A glutamine on one strand of the target, a bacterial ACT domain-containing protein, lay where the first and third helices of a 63-residue minibinder came down on its surface. All structures and effects described here came from prediction, and binding was never measured.

Target sequence: MTIDHTAPHWLVTVTGADKPGIIAAIATVLAENEVDVEDVSMTRLSGNFAMILLARGGNEAALRRHLIATAGQLEMKIHLESASSDVSSAEPNAFISAAGPNRVGIVAGISRALADHDVNIIEMSTRLLERTRVPVYLVQIECRLEGEWSQVADALASVAEKLGIDLRFEPMQSSDL

Starting binder: MSLFSKFIELIKSPDKLTKEEFKDGFVKILEEKFGDDYDDPEEIYGVIRWVARKNKLKLAFFN

In silico complex, binder last:
Amino acid sequence: MTIDHTAPHWLVTVTGADKPGIIAAIATVLAENEVDVEDVSMTRLSGNFAMILLARGGNEAALRRHLIATAGQLEMKIHLESASSDVSSAEPNAFISAAGPNRVGIVAGISRALADHDVNIIEMSTRLLERTRVPVYLVQIECRLEGEWSQVADALASVAEKLGIDLRFEPMQSSDL
Amino acid sequence: MSLFSKFIELIKSPDKLTKEEFKDGFVKILEEKFGDDYDDPEEIYGVIRWVARKNKLKLAFFN
């Protein structure tokens, strides 16, 4: 099947209290509207649900009506936007890992350094070790650099020194499977 | 050597480690870096799985 770049592309966002059946309801609406799901990212945080998906096709007015009805049934916030068909997913090529005492500003410092060099964060995950006398905050980031590796490394090293955190910055290596 | 480099090195060790030995190794690394007591097994096992998954590494006992 040839991808039709003229078909409408959608960004769908879903947020609210976590409960069973959210994905099934959304996927059913999309399938009934002949919408093809291209990519999905979903997470749960402390009883909260969040999902974004990219989709293609269908009729906007009908899709919007059906998503609004489903949002009401689920008691969730659902938003539908047009998305550009030219927006390609970027593969990560760099990995950042950081650790320090539960300090305000760790994510802000790292993300600002990356943003100052036009580096996109593609994925970020955190853990808090809270069953200790001094809580420790752990961060792992995947991002994409288009160059400036040494300048980015220097900026990240400066953030690590300023904040007193342990930071690792490396090119992503192929994992063996 | 950074903290995460030590974590990754431990996970990649050719020695066959038990689940408890992995925990103890991670705890030692944390105690060395931050000078505190990290003795909650549930938190440490969660961190081990999280590090392995994000770095696409296999754990014999955590698949």

That glutamine, target Q140, met binder F4, W50, K54 and N55. Each variant was compared with the parent, the best design up to that point. Replacements always refer to the binder.

The first variant, I44L, altered a helix 3 residue that only grazed target L129. Predicted affinity decreased sharply, and the complex could not be modelled reliably. So marginal a contact does not explain the loss; isoleucine may have supported the binder's own fold.

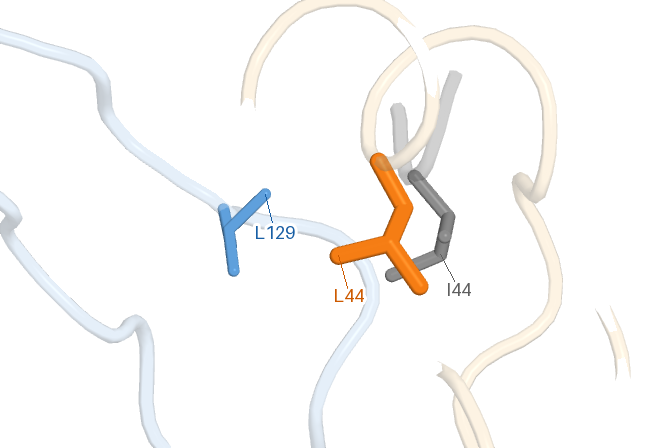
I44L beside target L129, with the old side chain in gray, the new one in orange and target residues in blue. These views use one predicted model apiece and draw its polar contacts as dashes; the text counts only contacts that most of the models share.

D36E and E43W came together. Loop residue D36 had paired with target R133 and hydrogen-bonded to the V134 backbone, while E43 lay against target L129 and R131 and bonded to the backbone of E130 and R131. The variant scored below the parent, with no dependable placement. Lost polar contacts or the bulk of tryptophan could have been responsible.

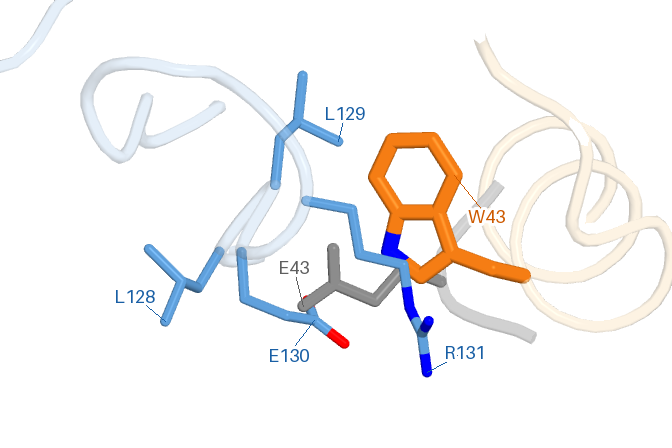
E43W with target L128, L129, E130 and R131.

Another variant combined F4Y, E43I, N55S and K56G. F4 had rested on target S97, A98, L138 and Q140, E43 held the loop around R131, N55 hydrogen-bonded to Q140, and K56 had no steady partner. The modelled interface deteriorated greatly, leaving its geometry uncertain. A hydroxyl may fit poorly at position 4, but no replacement was isolated.

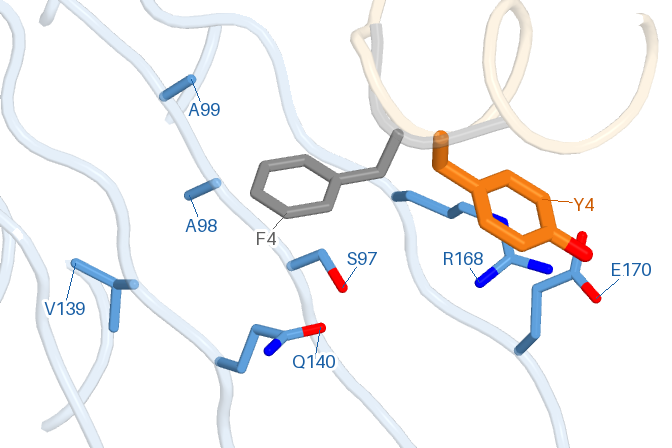
F4Y laid onto the parent's pose, with target S97, A98, A99, V139, Q140, R168 and E170.

S2T, L3V, D36G and V47L followed. S2 had brushed target residues 166–168, L3 met D166 through side chain and backbone, D36 held R133 and V134, and V47 touched L129 and L138. Predicted affinity increased, and this variant became the parent. T2 settled against target D166 and R168, V3 kept its backbone hydrogen bond, and L47 reached R127 as well. Closer packing may have outweighed the loss of the D36 contacts, the binder K33 salt bridge and a backbone bond from binder G46.

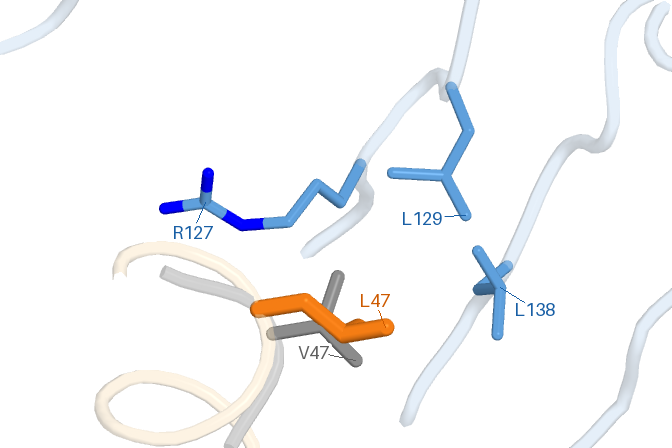
V47L with target R127, L129 and L138.

V3N replaced the valine lying against target D166. It scored far below the parent and yielded no trustworthy complex. Since leucine and valine both served here, the position probably needed a nonpolar side chain.

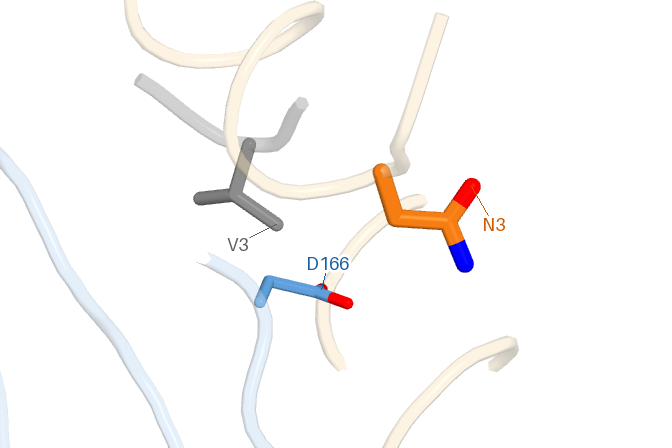
V3N beside target D166.

F34W enlarged the helix 2 ring covering target A99, G100 and V136. Predicted affinity was essentially unchanged, and the parent was retained. Tryptophan additionally reached P101, so the patch apparently accepted either aromatic residue.

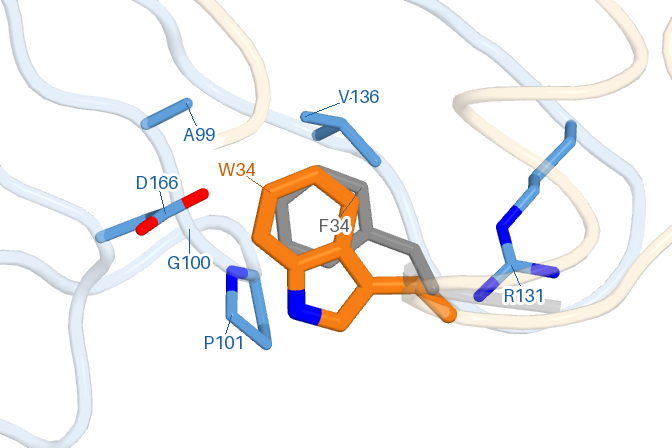
F34W with target A99, G100, P101, R131, V136 and D166.

T2S, L30A, D37E and W50Y were made at once. T2 had touched target D166 and R168, L30 leaned on L129, and D37 skimmed R131 and T132. W50 spanned S125–R127 and L138–Q140, hydrogen-bonding to S125. Predicted affinity decreased steeply, and no convincing arrangement emerged. Shrinking W50 and L30 plausibly removed important packing, although the effects could not be separated.

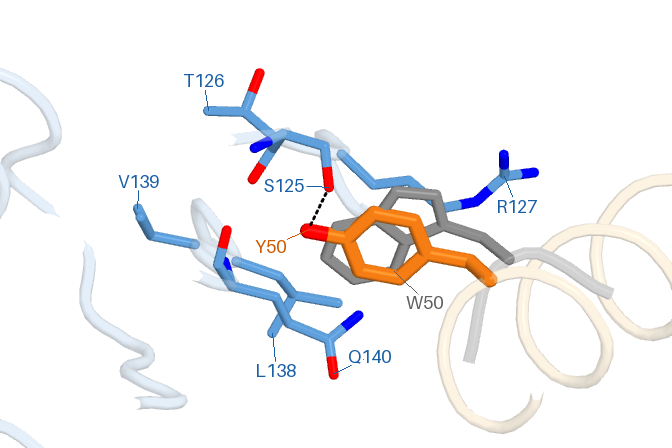
W50Y with target S125, T126, R127, L138, V139 and Q140.

E43V removed the glutamate that contacted target L129, R131 and the E130 backbone. The variant scored level with the parent and was not kept. Valine hardly reached L129, and binder D40 and L47 also lost some packing, suggesting that these contacts were dispensable.

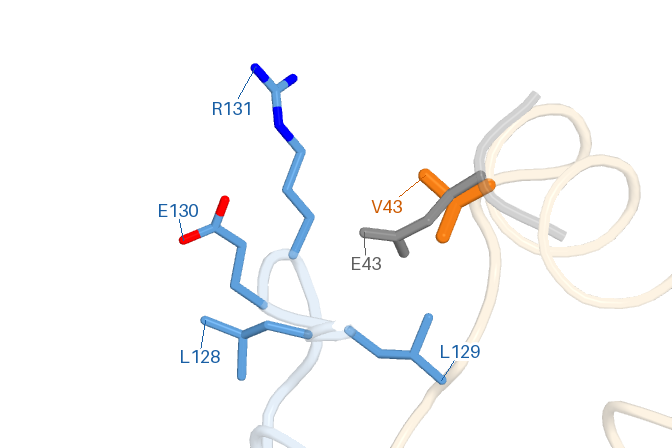
E43V with target L128, L129, E130 and R131.

D40N neutralized a loop residue paired with target R131. The modelled interface was about as good as before, so the parent stayed. Asparagine made only glancing contact with R131; the salt bridge probably contributed little, as is common for pairs near solvent.

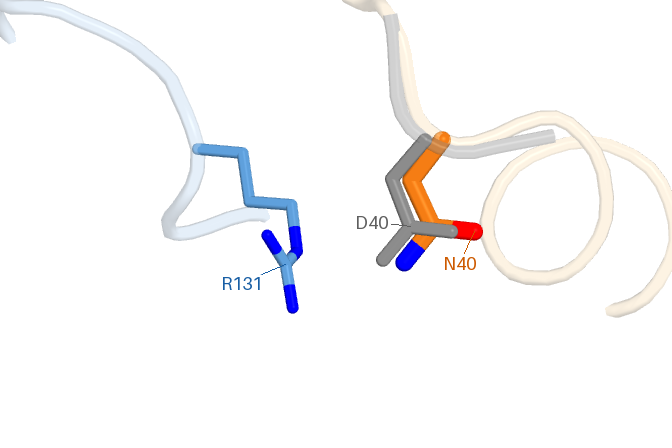
D40N beside target R131.

S5D was paired with F61N. S5 had hydrogen-bonded to target R168, whereas F61 had no stable contact. The modelled interface improved, and both were carried forward. D5 formed a salt bridge with R168 despite the nearby negative charge of target E170, while N61 stayed off the interface. The charge pair was the more visible explanation, though N61 may have acted indirectly.

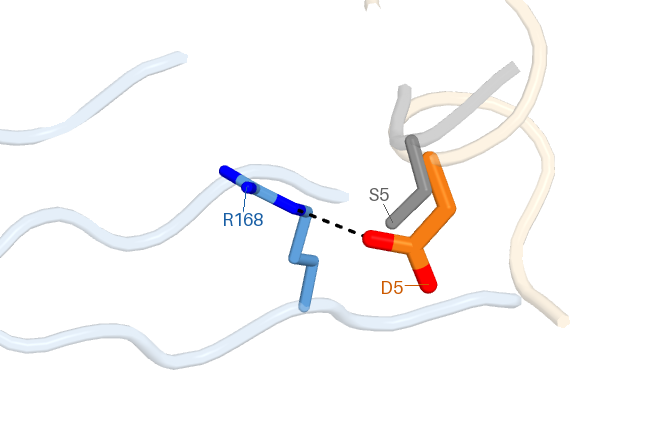
S5D beside target R168.

L47V reversed an earlier replacement, shortening a side chain that touched target R127, L129 and L138. Predicted affinity held steady, and leucine was retained. Valine kept only L138, while binder V3 gained contact with target A99. Either aliphatic residue seemed adequate, so V47L alone may not account for the earlier gain.

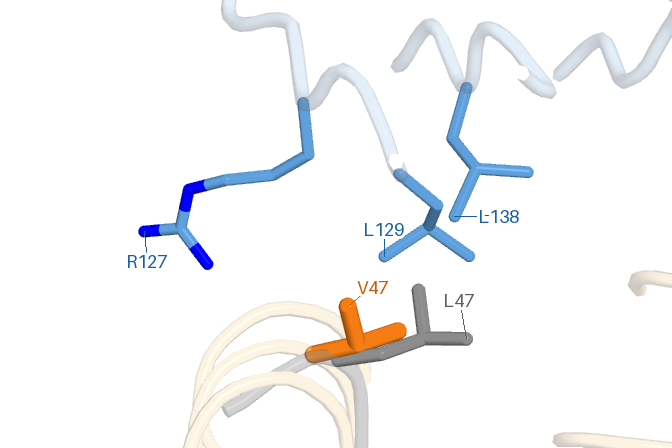
L47V with target R127, L129 and L138.

V27A trimmed a helix 2 residue with no consistent target contact. This variant scored above the parent and succeeded it. Alanine also stayed clear of the target, but hydrogen bonds appeared from binder D37 to target T132 and from binder Y38 to the V134 backbone. Altered packing within the binder may have repositioned that loop.

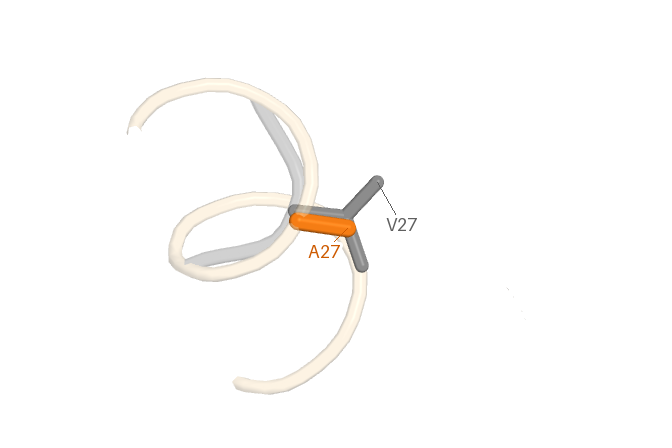
V27A, with no target residue close enough to be drawn.

I8F changed a helix 1 residue just within reach of target R168. Predicted affinity decreased, and the replacement was dropped. The ring did lie against R168, so the contacts offered no clear explanation; its bulk may have disturbed the helix.

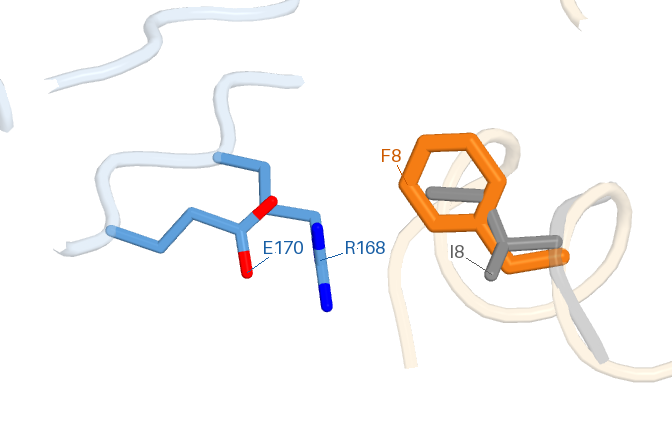
I8F with target R168 and E170.

K54F exchanged a lysine that formed a salt bridge with target E123 and rested on Q140. The modelled interface improved, giving a new parent. Phenylalanine covered E123, S125, Q140, I141 and E142, and binder F4, D5 and I8 gained packing against target R168. A flat ring probably buried more of the strand surface than a flexible lysine, even among polar residues.

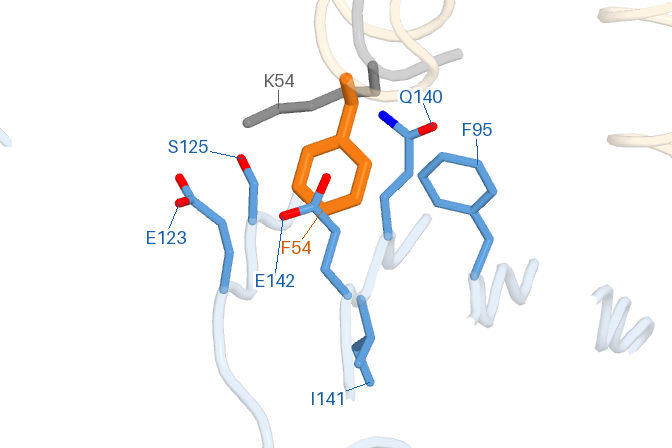
K54F with target F95, E123, S125, Q140, I141 and E142.

L30I, F34Q, Y38Q and F54I were then combined. L30 had contacted target L129, F34 covered A99–P101 and V136, Y38 met T132 and V136, and F54 lay across the strands around Q140. The variant scored far below the parent, with no credible binding mode. Removing several aromatic rings together likely stripped away too much packing.

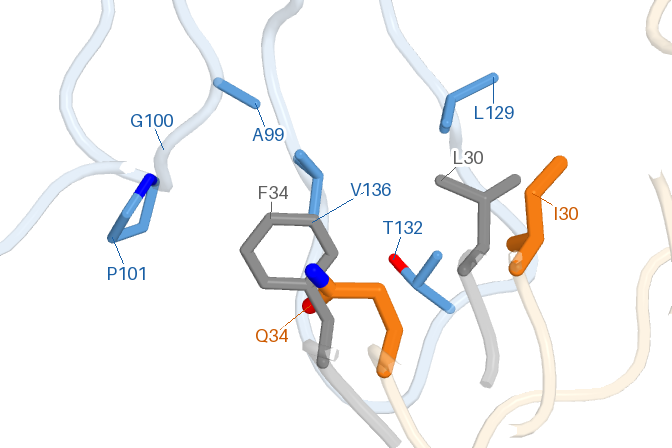
F34Q and L30I with target A99, G100, P101, L129, T132 and V136.

K33H and G36R altered a lysine that was again paired with target D166 and a glycine lightly touching T132. Predicted affinity decreased, and neither was kept. Histidine scarcely reached D166, and R36 sat near target R133. The lost salt bridge, repulsion between arginines, or both could explain the decline.

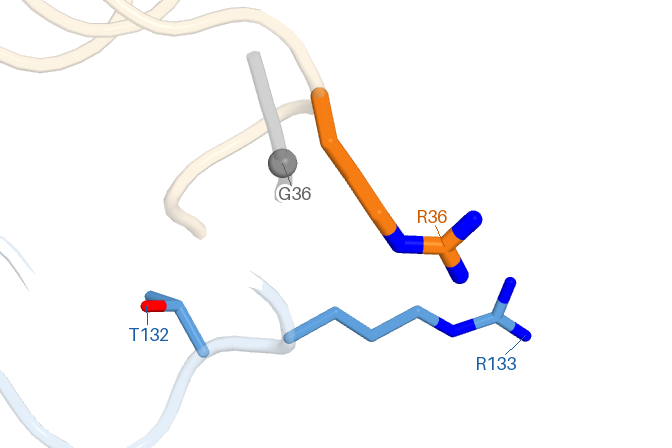
G36R with target T132 and R133.

V3K put a positive charge in place of the valine against target D166. A large decrease in predicted affinity followed, and the binder could not be positioned with confidence. As with asparagine, the loss of a compact nonpolar group seemed decisive, despite the neighbouring acid.

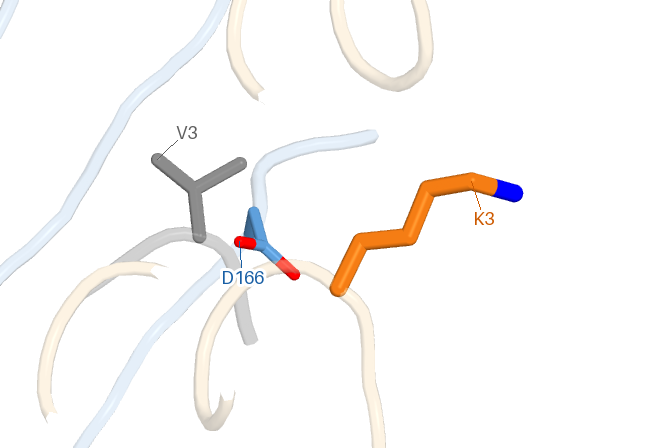
V3K laid onto the parent's pose, beside target D166.

F4N, D5E, I8M and F34W were introduced together. F4 had touched target S97, A98, L138, Q140 and R168, D5 and I8 both met R168, and F34 covered A99–P101 and V136. The modelled interface deteriorated markedly, and the parent stood. N4 retained only S97, now with a hydrogen bond, and M8 left the target, whereas E5 kept the salt bridge and W34 the same patch. Because F34W had been neutral alone, loss of the F4 ring was the likeliest cause, though it was not isolated.

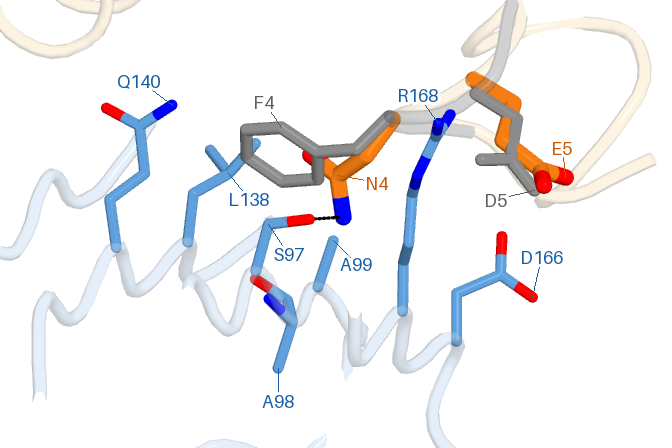
F4N and D5E with target S97, A98, A99, L138, Q140, D166 and R168.

The best design was therefore the K54F variant, which also carried S2T, L3V, S5D, V27A, D36G, V47L and F61N. It scored far above the starting binder, and its interface was predicted with confidence.

Final binder: MTVFDKFIELIKSPDKLTKEEFKDGFAKILEEKFGGDYDDPEEIYGLIRWVARFNKLKLANFN

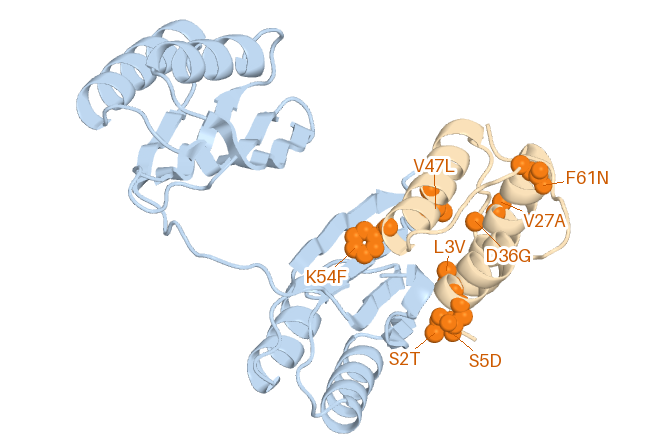
The final complex, with the target in pale blue, the binder in pale orange and side chains that differ from the start as orange spheres.

On this target, the predictions favored aromatic side chains lying across the strands: binder F4, W50 and F54 around target Q140, and phenylalanine or tryptophan at 34 over target A99–P101 and V136. Support for F4 and W50 came from their contacts and from combined replacements only. Binder position 3 called for a nonpolar residue, 47 accepted leucine or valine, and 44 favored isoleucine over leucine. Small alanine was preferred at 27, away from the interface. Binder D5 and K33 complemented target R168 and D166, whereas the charges at binder 40 and 43 were individually dispensable. The predictions argued against asparagine or lysine at 3, phenylalanine at 8 and stripping out aromatic rings, and less certainly against a positive charge at 36 facing target R133.